Scientist: The target is a Primase C-terminal 2 domain-containing protein from Bacteroidota: MTFSEFQDSLQNDQPPAGLSDALRALWYAGKDDWDRSHDVAQDIHTPDGSWIHAYLHRWEGDDWNANYWYRRAGRTMPKTSLKEEWKQITETILSI

The starting nanobody, numbered sequentially along its chain, is: QVQLQESGGGLVQPGGSLRLSCAASGSVFEISTMGWYRQVPGKERELVATITFVDVTKFADSARGRFTISRGNAKNTVYLQMNNLKPEDTAVYYCWSKYRARGTIETWGQGTQVTVSS

Predicted complex (target, then binder):
């Protein structure tokens, strides 16, 4: 699945079948459904899950909690916009 | 706090078009979902259209195919283009925003009247 196809899927009411949990979390984030995105992401016990979790806390302005999760993802809080980071995470996960 | 300033309402004949604008104050526009609701007297406000900060749009069935929504990030403004207007589109149209800041914060504009009449 390309990023363009993933982005186009956000026009539908339901996520595409067969998305990984990480991509589902990002799909809900793209729908501006923070709560569902967080519910999915908090149960992903990988660096990608920690990255999405950090992103969601940065989104809500909880920088202390966000920094905790960025460190667990092996990253630092970026200075790019939340829109730019959402694209970066999604493209990175899709390229795997 | 975010403030929303609406413009573009007015009187139009059936089949006509209007373009509503909503200017948002502050840096939170970049992280906000923006949209439009409308209210007919005696009824609850109803969704017309929304657009997320990643440009995902959603429309009520009554608006789909006739209305489009867009955002101008450089101007912190959201637009509702309304085409082929019908008398049943007569309502007060409210700009609406939602953003996350340790909880969900919603903000409403003052409303702008759209009247579709001969």
């Amino acid at each position: 699945m390309t990023f363009s196809e993933f982005q186009d899927s956000l026009q539908n009411d339901q996520p595409p079948a067969g998305l990984s949990d990480a991509l589902r979390a990002l799909w809900y984030a793209g729908k501006d459904d923070w709560d569902r995105s967080h519910d999915v992401a908090q149960d992903i016990h990988t660096p990608d899950g920690s990255w999405i979790h950090a992103y969601l806390h940065r989104w809500e302005g909880d920088d202390w909690n966000a920094n905790y999760w960025y460190r667990r993802a092996g990253r630092t809080m970026p200075k790019t916009s939340l829109k730019e980071e959402w694209k970066q995470i999604t493209e990175t996960i899709l390229s795997i | 706090q975010v403030q929303l300033q609406e413009s573009g309402g007015g009187l139009v004949q059936p089949g006509g078009s209007l373009r509503l604008s909503c200017a948002a104050s502050g840096s939170v526009f970049e992280i906000s979902t923006m949209g439009w609701y409308r209210q007919v007297p005696g009824k609850e406000r109803e969704l017309v259209a929304t657009i997320t900060f990643v440009d995902v749009t959603k429309f009520a069935d009554s608006a789909r195919g006739r209305f489009t929504i867009s955002r101008g990030n450089a101007k912190n403004t959201v637009y509702l283009q309304m085409n082929n207007l019908k008398p049943e589109d007569t309502a007060v149209y409210y700009c609406w925003s939602k953003y996350r800041a340790r909880g969900t914060i919603e903000t409403w504009g003052q409303g702008t009247q759209v009247t579709v009449s001969s």

Colleague: All structures and binding effects here are computed, not measured.

Scientist: The binder's Phe53, in CDR2, rests against the target's Trp59, Leu82 and Lys83. With Phe53→Asp, which direction would binding move?

Colleague: Probably nowhere; the prediction stays flat. Asp53 gives up the ring's packing and makes a backbone hydrogen bond with Lys83. The binder's Asp55 loses its salt bridge to that lysine, while new hydrogen bonds reach the target's Gln11 and Asp32. Gains and losses may cancel, and the starting design remains our reference.

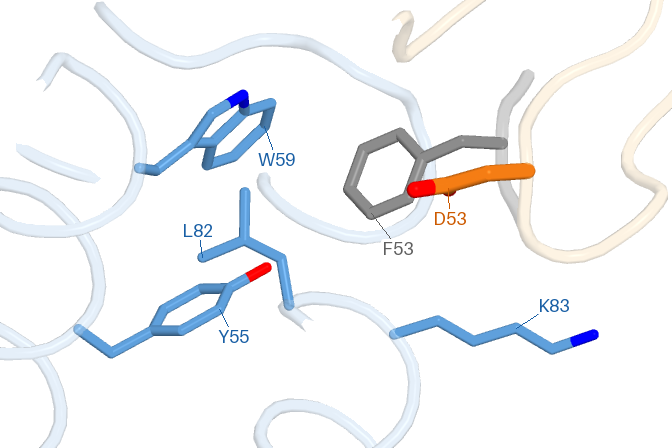
Phe53→Asp near the target's Trp59, Leu82 and Lys83, with the old side chain gray, the new one orange and target residues blue. The close-ups each come from a single predicted structure, whose polar contacts are dashed; a bond that most other predictions lack is treated as absent in the text.

Scientist: Thr57, also in CDR2, only grazes the target's Gln11. Suppose someone swapped in Thr57→Arg. Would that be an upgrade?

Colleague: No, the predictions call it a wash. Arginine is longer and charged, but it too just brushes Gln11 and finds no new partner.

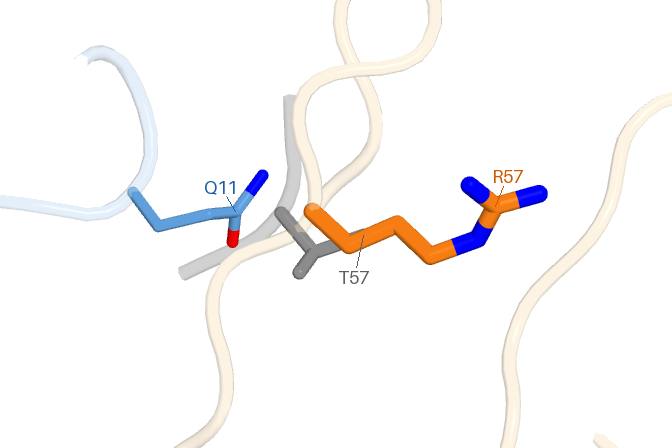
Thr57→Arg beside the target's Gln11.

Scientist: In CDR3, Arg102 lies against the target's Asp62 and forms a salt bridge with it. After Arg102→His, does the binder attach better?

Colleague: No, it is predicted to attach about as before. Histidine loses Asp62 and only skims the target's Glu60. The salt bridge apparently adds little, as is common when water can easily reach a charge pair.

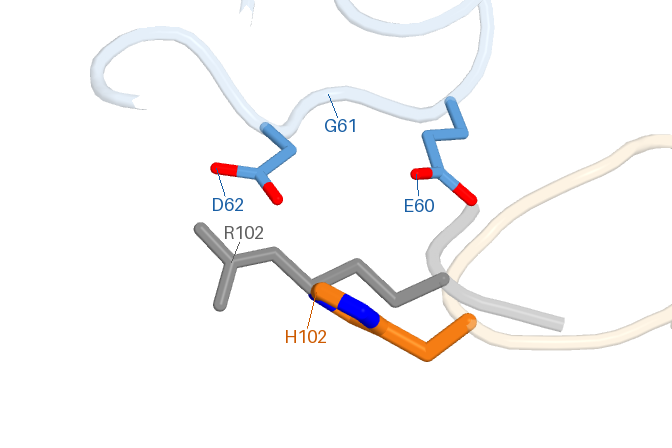
Arg102→His near the target's Glu60, Gly61 and Asp62.

Scientist: Val54 in CDR2 sits against the target's Gly30 and Trp86. If the reference acquires Val54→Gln, where does binding go?

Colleague: Most likely it stays level. Glutamine keeps both contacts despite its polar tip, while the binder's Phe53 slips off the target's Lys83. The site seems to tolerate this side chain without rewarding it.

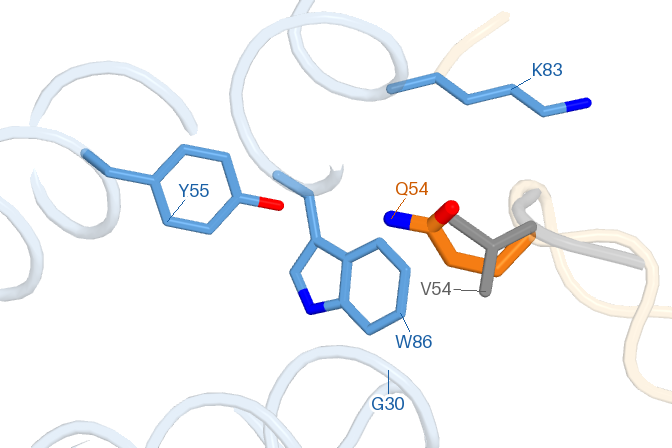
Val54→Gln among the target's Gly30, Lys83 and Trp86.

Scientist: Back to Arg102 and its salt bridge with the target's Asp62. Would Arg102→Lys be an upgrade?

Colleague: No, more of a wash in the model. Lysine still touches Asp62 but forms no salt bridge, despite its positive charge. As with histidine, that pairing looks dispensable, and the reference stays as it is.

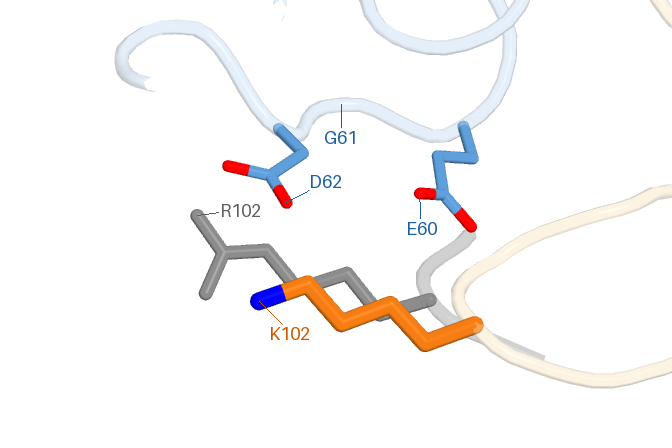
Arg102→Lys near the target's Glu60, Gly61 and Asp62.

Scientist: Arg100 in CDR3 lies along the target's Trp34, Trp59 and Glu60, with salt bridges to Asp35 and Glu60. Does the binder hold on better after Arg100→Tyr?

Colleague: No, it is predicted to hold on less well. Tyrosine touches the same three residues but cannot make either salt bridge, and some reshuffling of CDR1 contacts does not compensate. This patch mixes aromatic rings with acids, so it probably favors arginine, which offers both a flat surface and a positive charge.

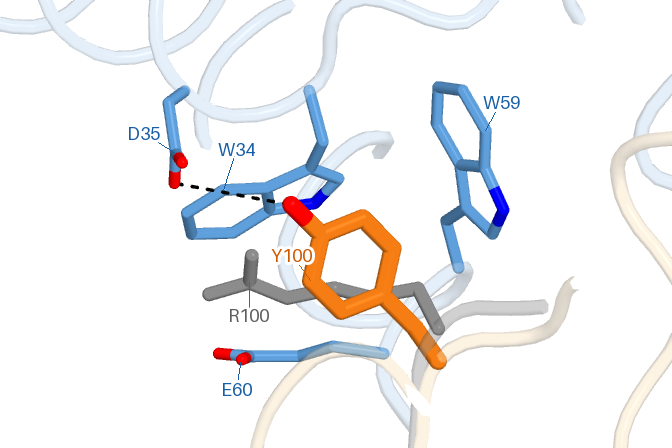
Arg100→Tyr among the target's Trp34, Asp35, Trp59 and Glu60.

Scientist: Take Val54 again, against the target's Gly30 and Trp86. Which way would binding move with Val54→Ile?

Colleague: Upward, most likely. Isoleucine keeps both contacts and also reaches the target's Lys83. It retains valine's branch near the backbone and adds one carbon, which plausibly fills spare room with nonpolar surface. This candidate becomes the reference.

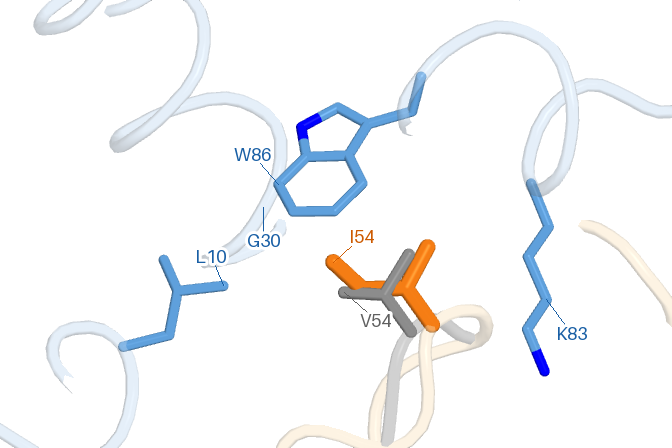
Val54→Ile among the target's Leu10, Gly30, Lys83 and Trp86.

Scientist: In that reference, Thr52 of CDR2 makes only glancing contact with the target's Gly30, Lys31 and Asp32. Is Thr52→Tyr an upgrade?

Colleague: No, a predicted downgrade. Tyrosine leans on Lys31 and hydrogen-bonds to it, but its neighbors shift. The binder's Lys98 loses its salt bridge to the target's Asp32, and Phe53 leaves Lys83. The binder's Lys58 gains a salt bridge to the target's Asp13, yet also comes close to the like-charged Lys31. The ring may be too bulky to fit without disturbing the interface.

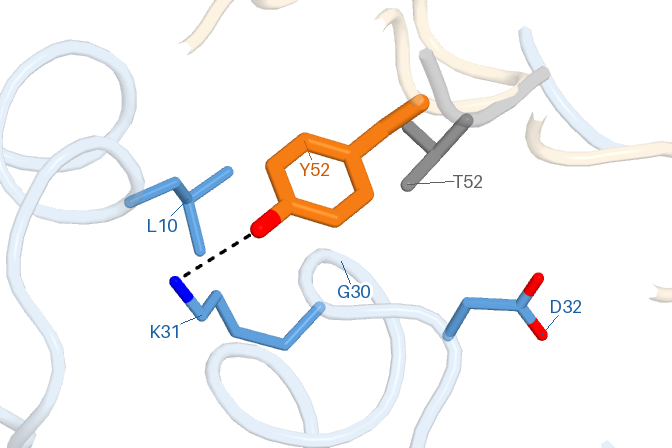
Thr52→Tyr near the target's Gly30, Lys31 and Asp32.

Scientist: Over in CDR1, Ile31 touches the target's Leu82. After Ile31→Arg, does the binder attach better?

Colleague: Yes, it is expected to attach better. Arginine keeps the Leu82 contact and adds a hydrogen bond to the backbone of the target's Trp59. Its long stem can presumably stand in for isoleucine while its tip supplies a hydrogen-bond donor. Arg31 joins Ile54 in the reference.

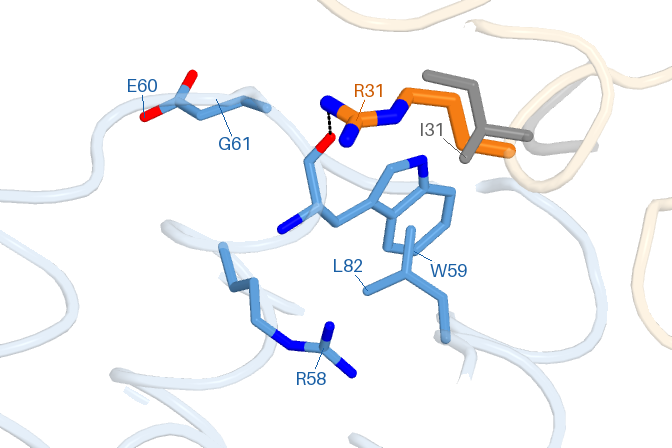
Ile31→Arg near the target's Trp59, Glu60 and Leu82.

Scientist: Phe53 still rests against the target's Trp59, Leu82 and Lys83. If the reference acquires Phe53→Leu, which direction would binding take?

Colleague: Upward, by the prediction. Leucine keeps the same partners, and hydrogen bonds appear elsewhere: a backbone bond between the binder's Arg31 and Trp59, one from Thr52 to the target's Gly30 backbone, and one from Lys98 to the target's Asp32 backbone. A smaller hydrophobic side chain may let the loops settle closer while preserving the packing that aspartate gave up. Leu53 is carried forward.

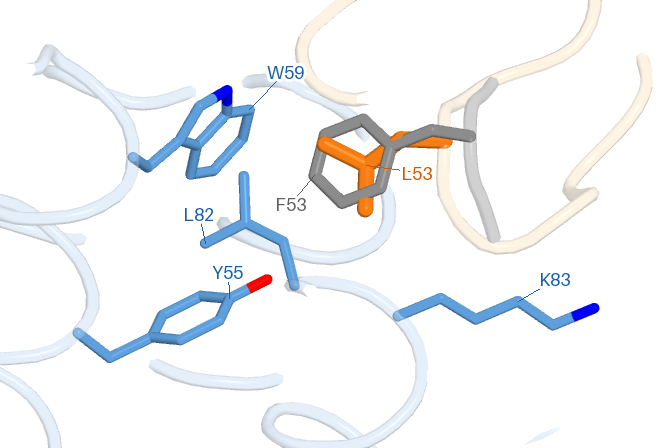
Phe53→Leu among the target's Tyr55, Trp59, Leu82 and Lys83.

Scientist: Ile54 touches the target's Gly30, Lys83 and Trp86. Suppose someone swapped in Ile54→Leu. Would that improve binding?

Colleague: No, the model makes it a large downgrade. Leucine meets the same residues, but the binder's Thr52 loses its hydrogen bond to Gly30, and Lys98 no longer rests against the target's Asp32. Leucine has the same atoms as isoleucine but branches farther out, so shape is the likely cause. The contacts hardly explain the size of the drop, especially since the unbranched glutamine was tolerated in the starting design.

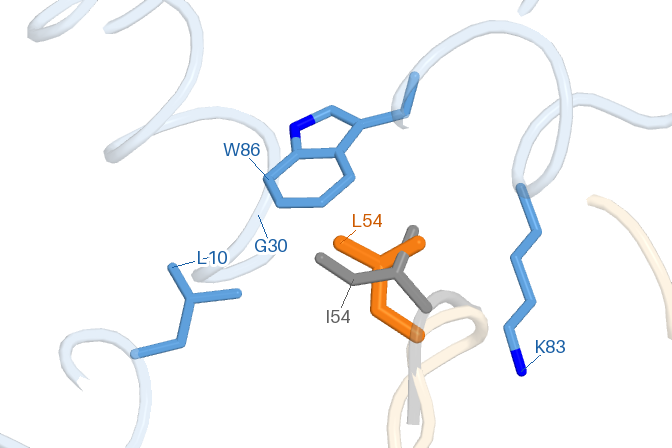
Ile54→Leu among the target's Leu10, Gly30, Lys83 and Trp86.

Scientist: Val56 in CDR2 nestles against the target's Leu10. Does Val56→Leu make the binder attach better?

Colleague: No, its computed attachment is weaker. Leucine still meets Leu10, and the binder's Asp55 now leans on the target's Lys83. However, Thr52 and Lys98 lose their hydrogen bonds to the target's backbone, and Lys98 also loses its packing against Asp32. The extra bulk may nudge the binder out of its close fit, so Val56 stays.

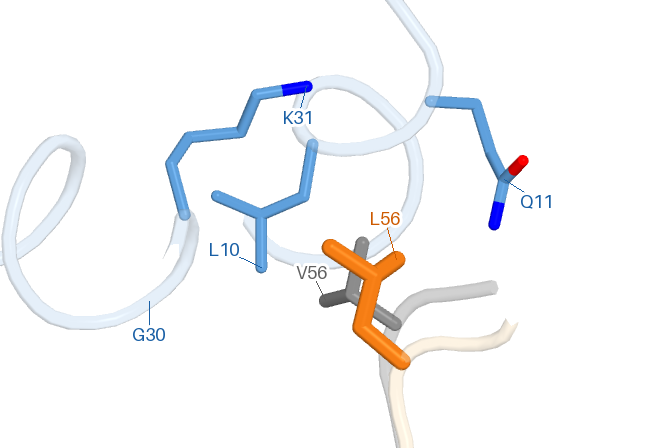
Val56→Leu near the target's Leu10, Gln11, Gly30 and Lys31.

Scientist: Ile105 in CDR3 has no lasting contact with the target. Where would binding go with Ile105→Thr?

Colleague: Probably nowhere. Threonine makes no steady contact either, so the added polarity presumably has nothing on the target to act on.

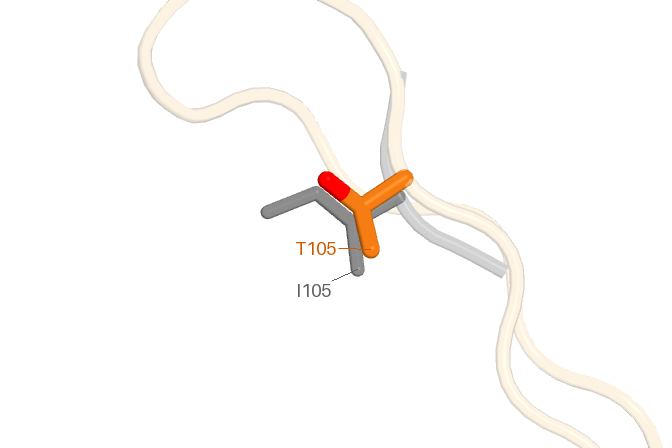
Ile105→Thr, with no target residue close enough to be drawn.

Scientist: Glu30 in CDR1 just brushes the target's Leu82. Would Glu30→Gly be an upgrade?

Colleague: No, it computes as a wash. Glycine remains at the fringe of Leu82. Removing the whole side chain and its charge has little effect, which suggests the glutamate contributes little.

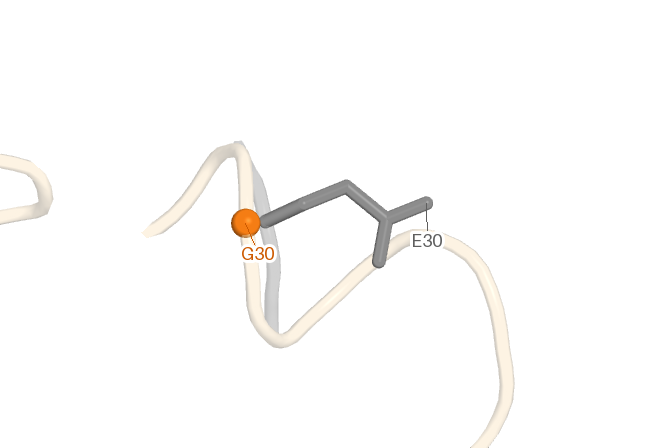
Glu30→Gly, with no target residue near enough to be shown.

Scientist: Ala101 in CDR3 skims the target's Glu60. After Ala101→Ile, does the binder attach better?

Colleague: No, about as before, according to the model. Isoleucine also only skims Glu60. Extra hydrophobic surface generally helps when it is buried, and it seems to find nowhere to sit here.

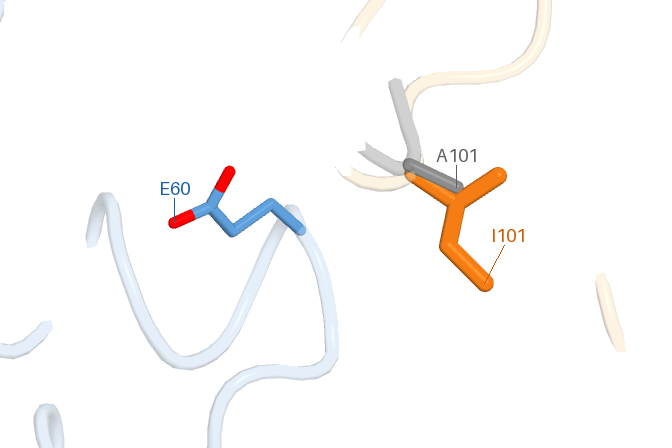
Ala101→Ile beside the target's Glu60.

Scientist: Asp55 in CDR2 forms a salt bridge with the target's Lys83. Given Asp55→Leu, which direction would binding move?

Colleague: It is expected to stay flat. Leucine gives up the salt bridge and lies against Lys83 instead. Lysine has a hydrocarbon stem as well as a charged tip, so one kind of contact may substitute for the other. The reference keeps Asp55.

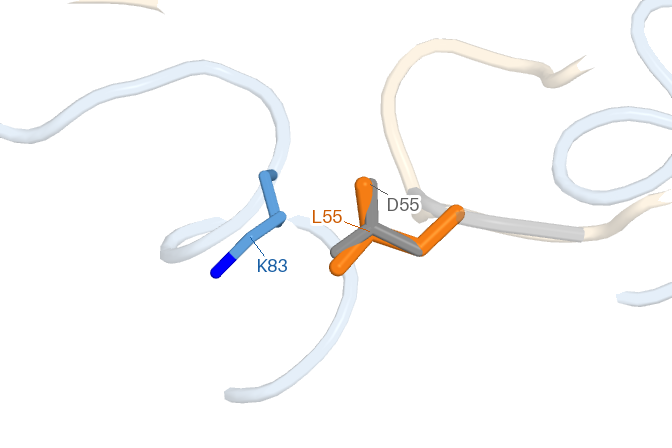
Asp55→Leu beside the target's Lys83.

Scientist: Thr52 now hydrogen-bonds to the backbone of the target's Gly30. Suppose someone swapped in Thr52→Asp. Is that an upgrade?

Colleague: No, it is predicted to be far worse. Aspartate loses that bond and sits against the target's Asp32. The binder's Arg31 and Lys98 each lose a backbone hydrogen bond, and Leu53 leaves the target's Leu82, although Asp55 gains packing against Lys83. Aspartate lacks threonine's hydroxyl donor and probably repels Asp32. Together with the tyrosine result, this suggests a position suited to a small, neutral side chain.

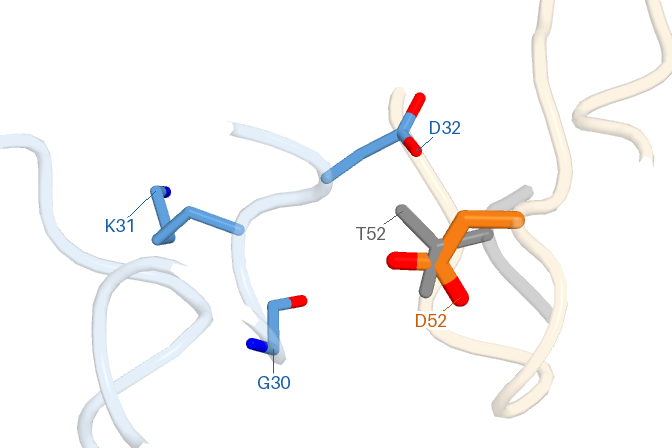
Thr52→Asp near the target's Gly30, Lys31 and Asp32.

Scientist: Consider Glu30 again, at the edge of the target's Leu82. Does the binder attach better after Glu30→Tyr?

Colleague: No, the prediction is about as before. The ring only grazes Leu82. Glutamate, glycine and tyrosine fare alike, so this side chain probably lies outside the working interface.

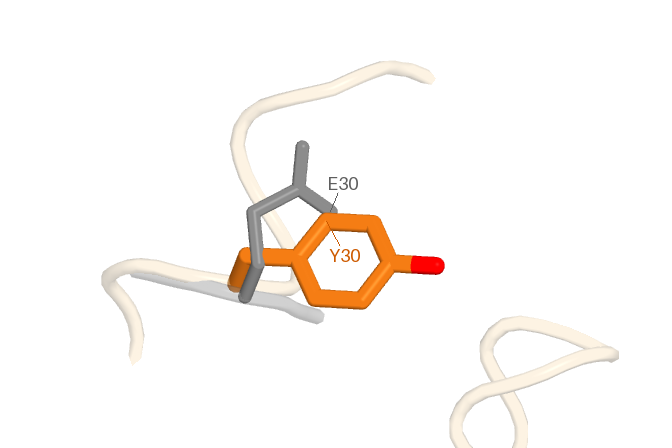
Glu30→Tyr, with no target residue within drawing range.

Scientist: Which candidate is best overall?

Colleague: The one carrying Ile31→Arg/Phe53→Leu/Val54→Ile. It is predicted to bind far better than the starting design, and its interface is modelled with confidence. Its sequence is: QVQLQESGGGLVQPGGSLRLSCAASGSVFERSTMGWYRQVPGKERELVATITLIDVTKFADSARGRFTISRGNAKNTVYLQMNNLKPEDTAVYYCWSKYRARGTIETWGQGTQVTVSS

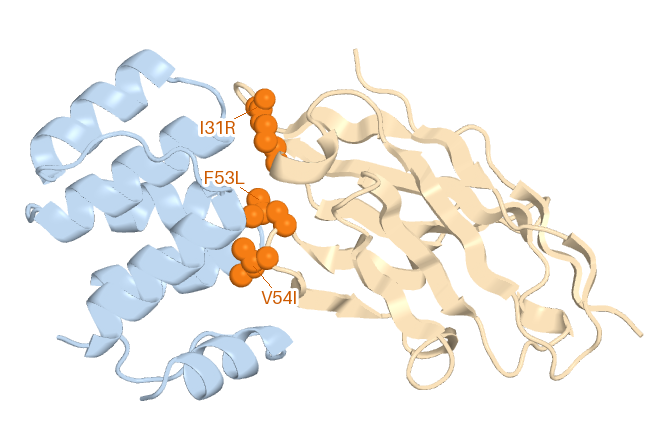
The whole final complex, with the target pale blue, the binder pale orange and the side chains that differ from the start as orange spheres.

Scientist: So what does this target want from a binder?

Colleague: The predictions favor closely fitted hydrophobic side chains in CDR2: Leu53 against the target's Trp59, Leu82 and Lys83, Ile54 against Gly30, Lys83 and Trp86, and Val56 against Leu10. Beside them, they favor a small hydrogen-bond donor, Thr52, for the target's Gly30 backbone.

They also favor positive side chains along the target's acidic stretch. The binder's Arg100 pairs with Asp35 and Glu60 while lying against Trp34, and Arg31 hydrogen-bonds to the backbone of Trp59 and Glu60. The binder's Lys98 and Thr33 both engage the target's Asp32, though neither is varied in these candidates.

Binder positions 30, 55, 57, 101, 102 and 105 tolerate the mutations tried, with no predicted gain. The changes to avoid, by these predictions, are a bulky ring or an acid at 52, leucine at 54 or 56, and trading the charge at 100 for a neutral ring.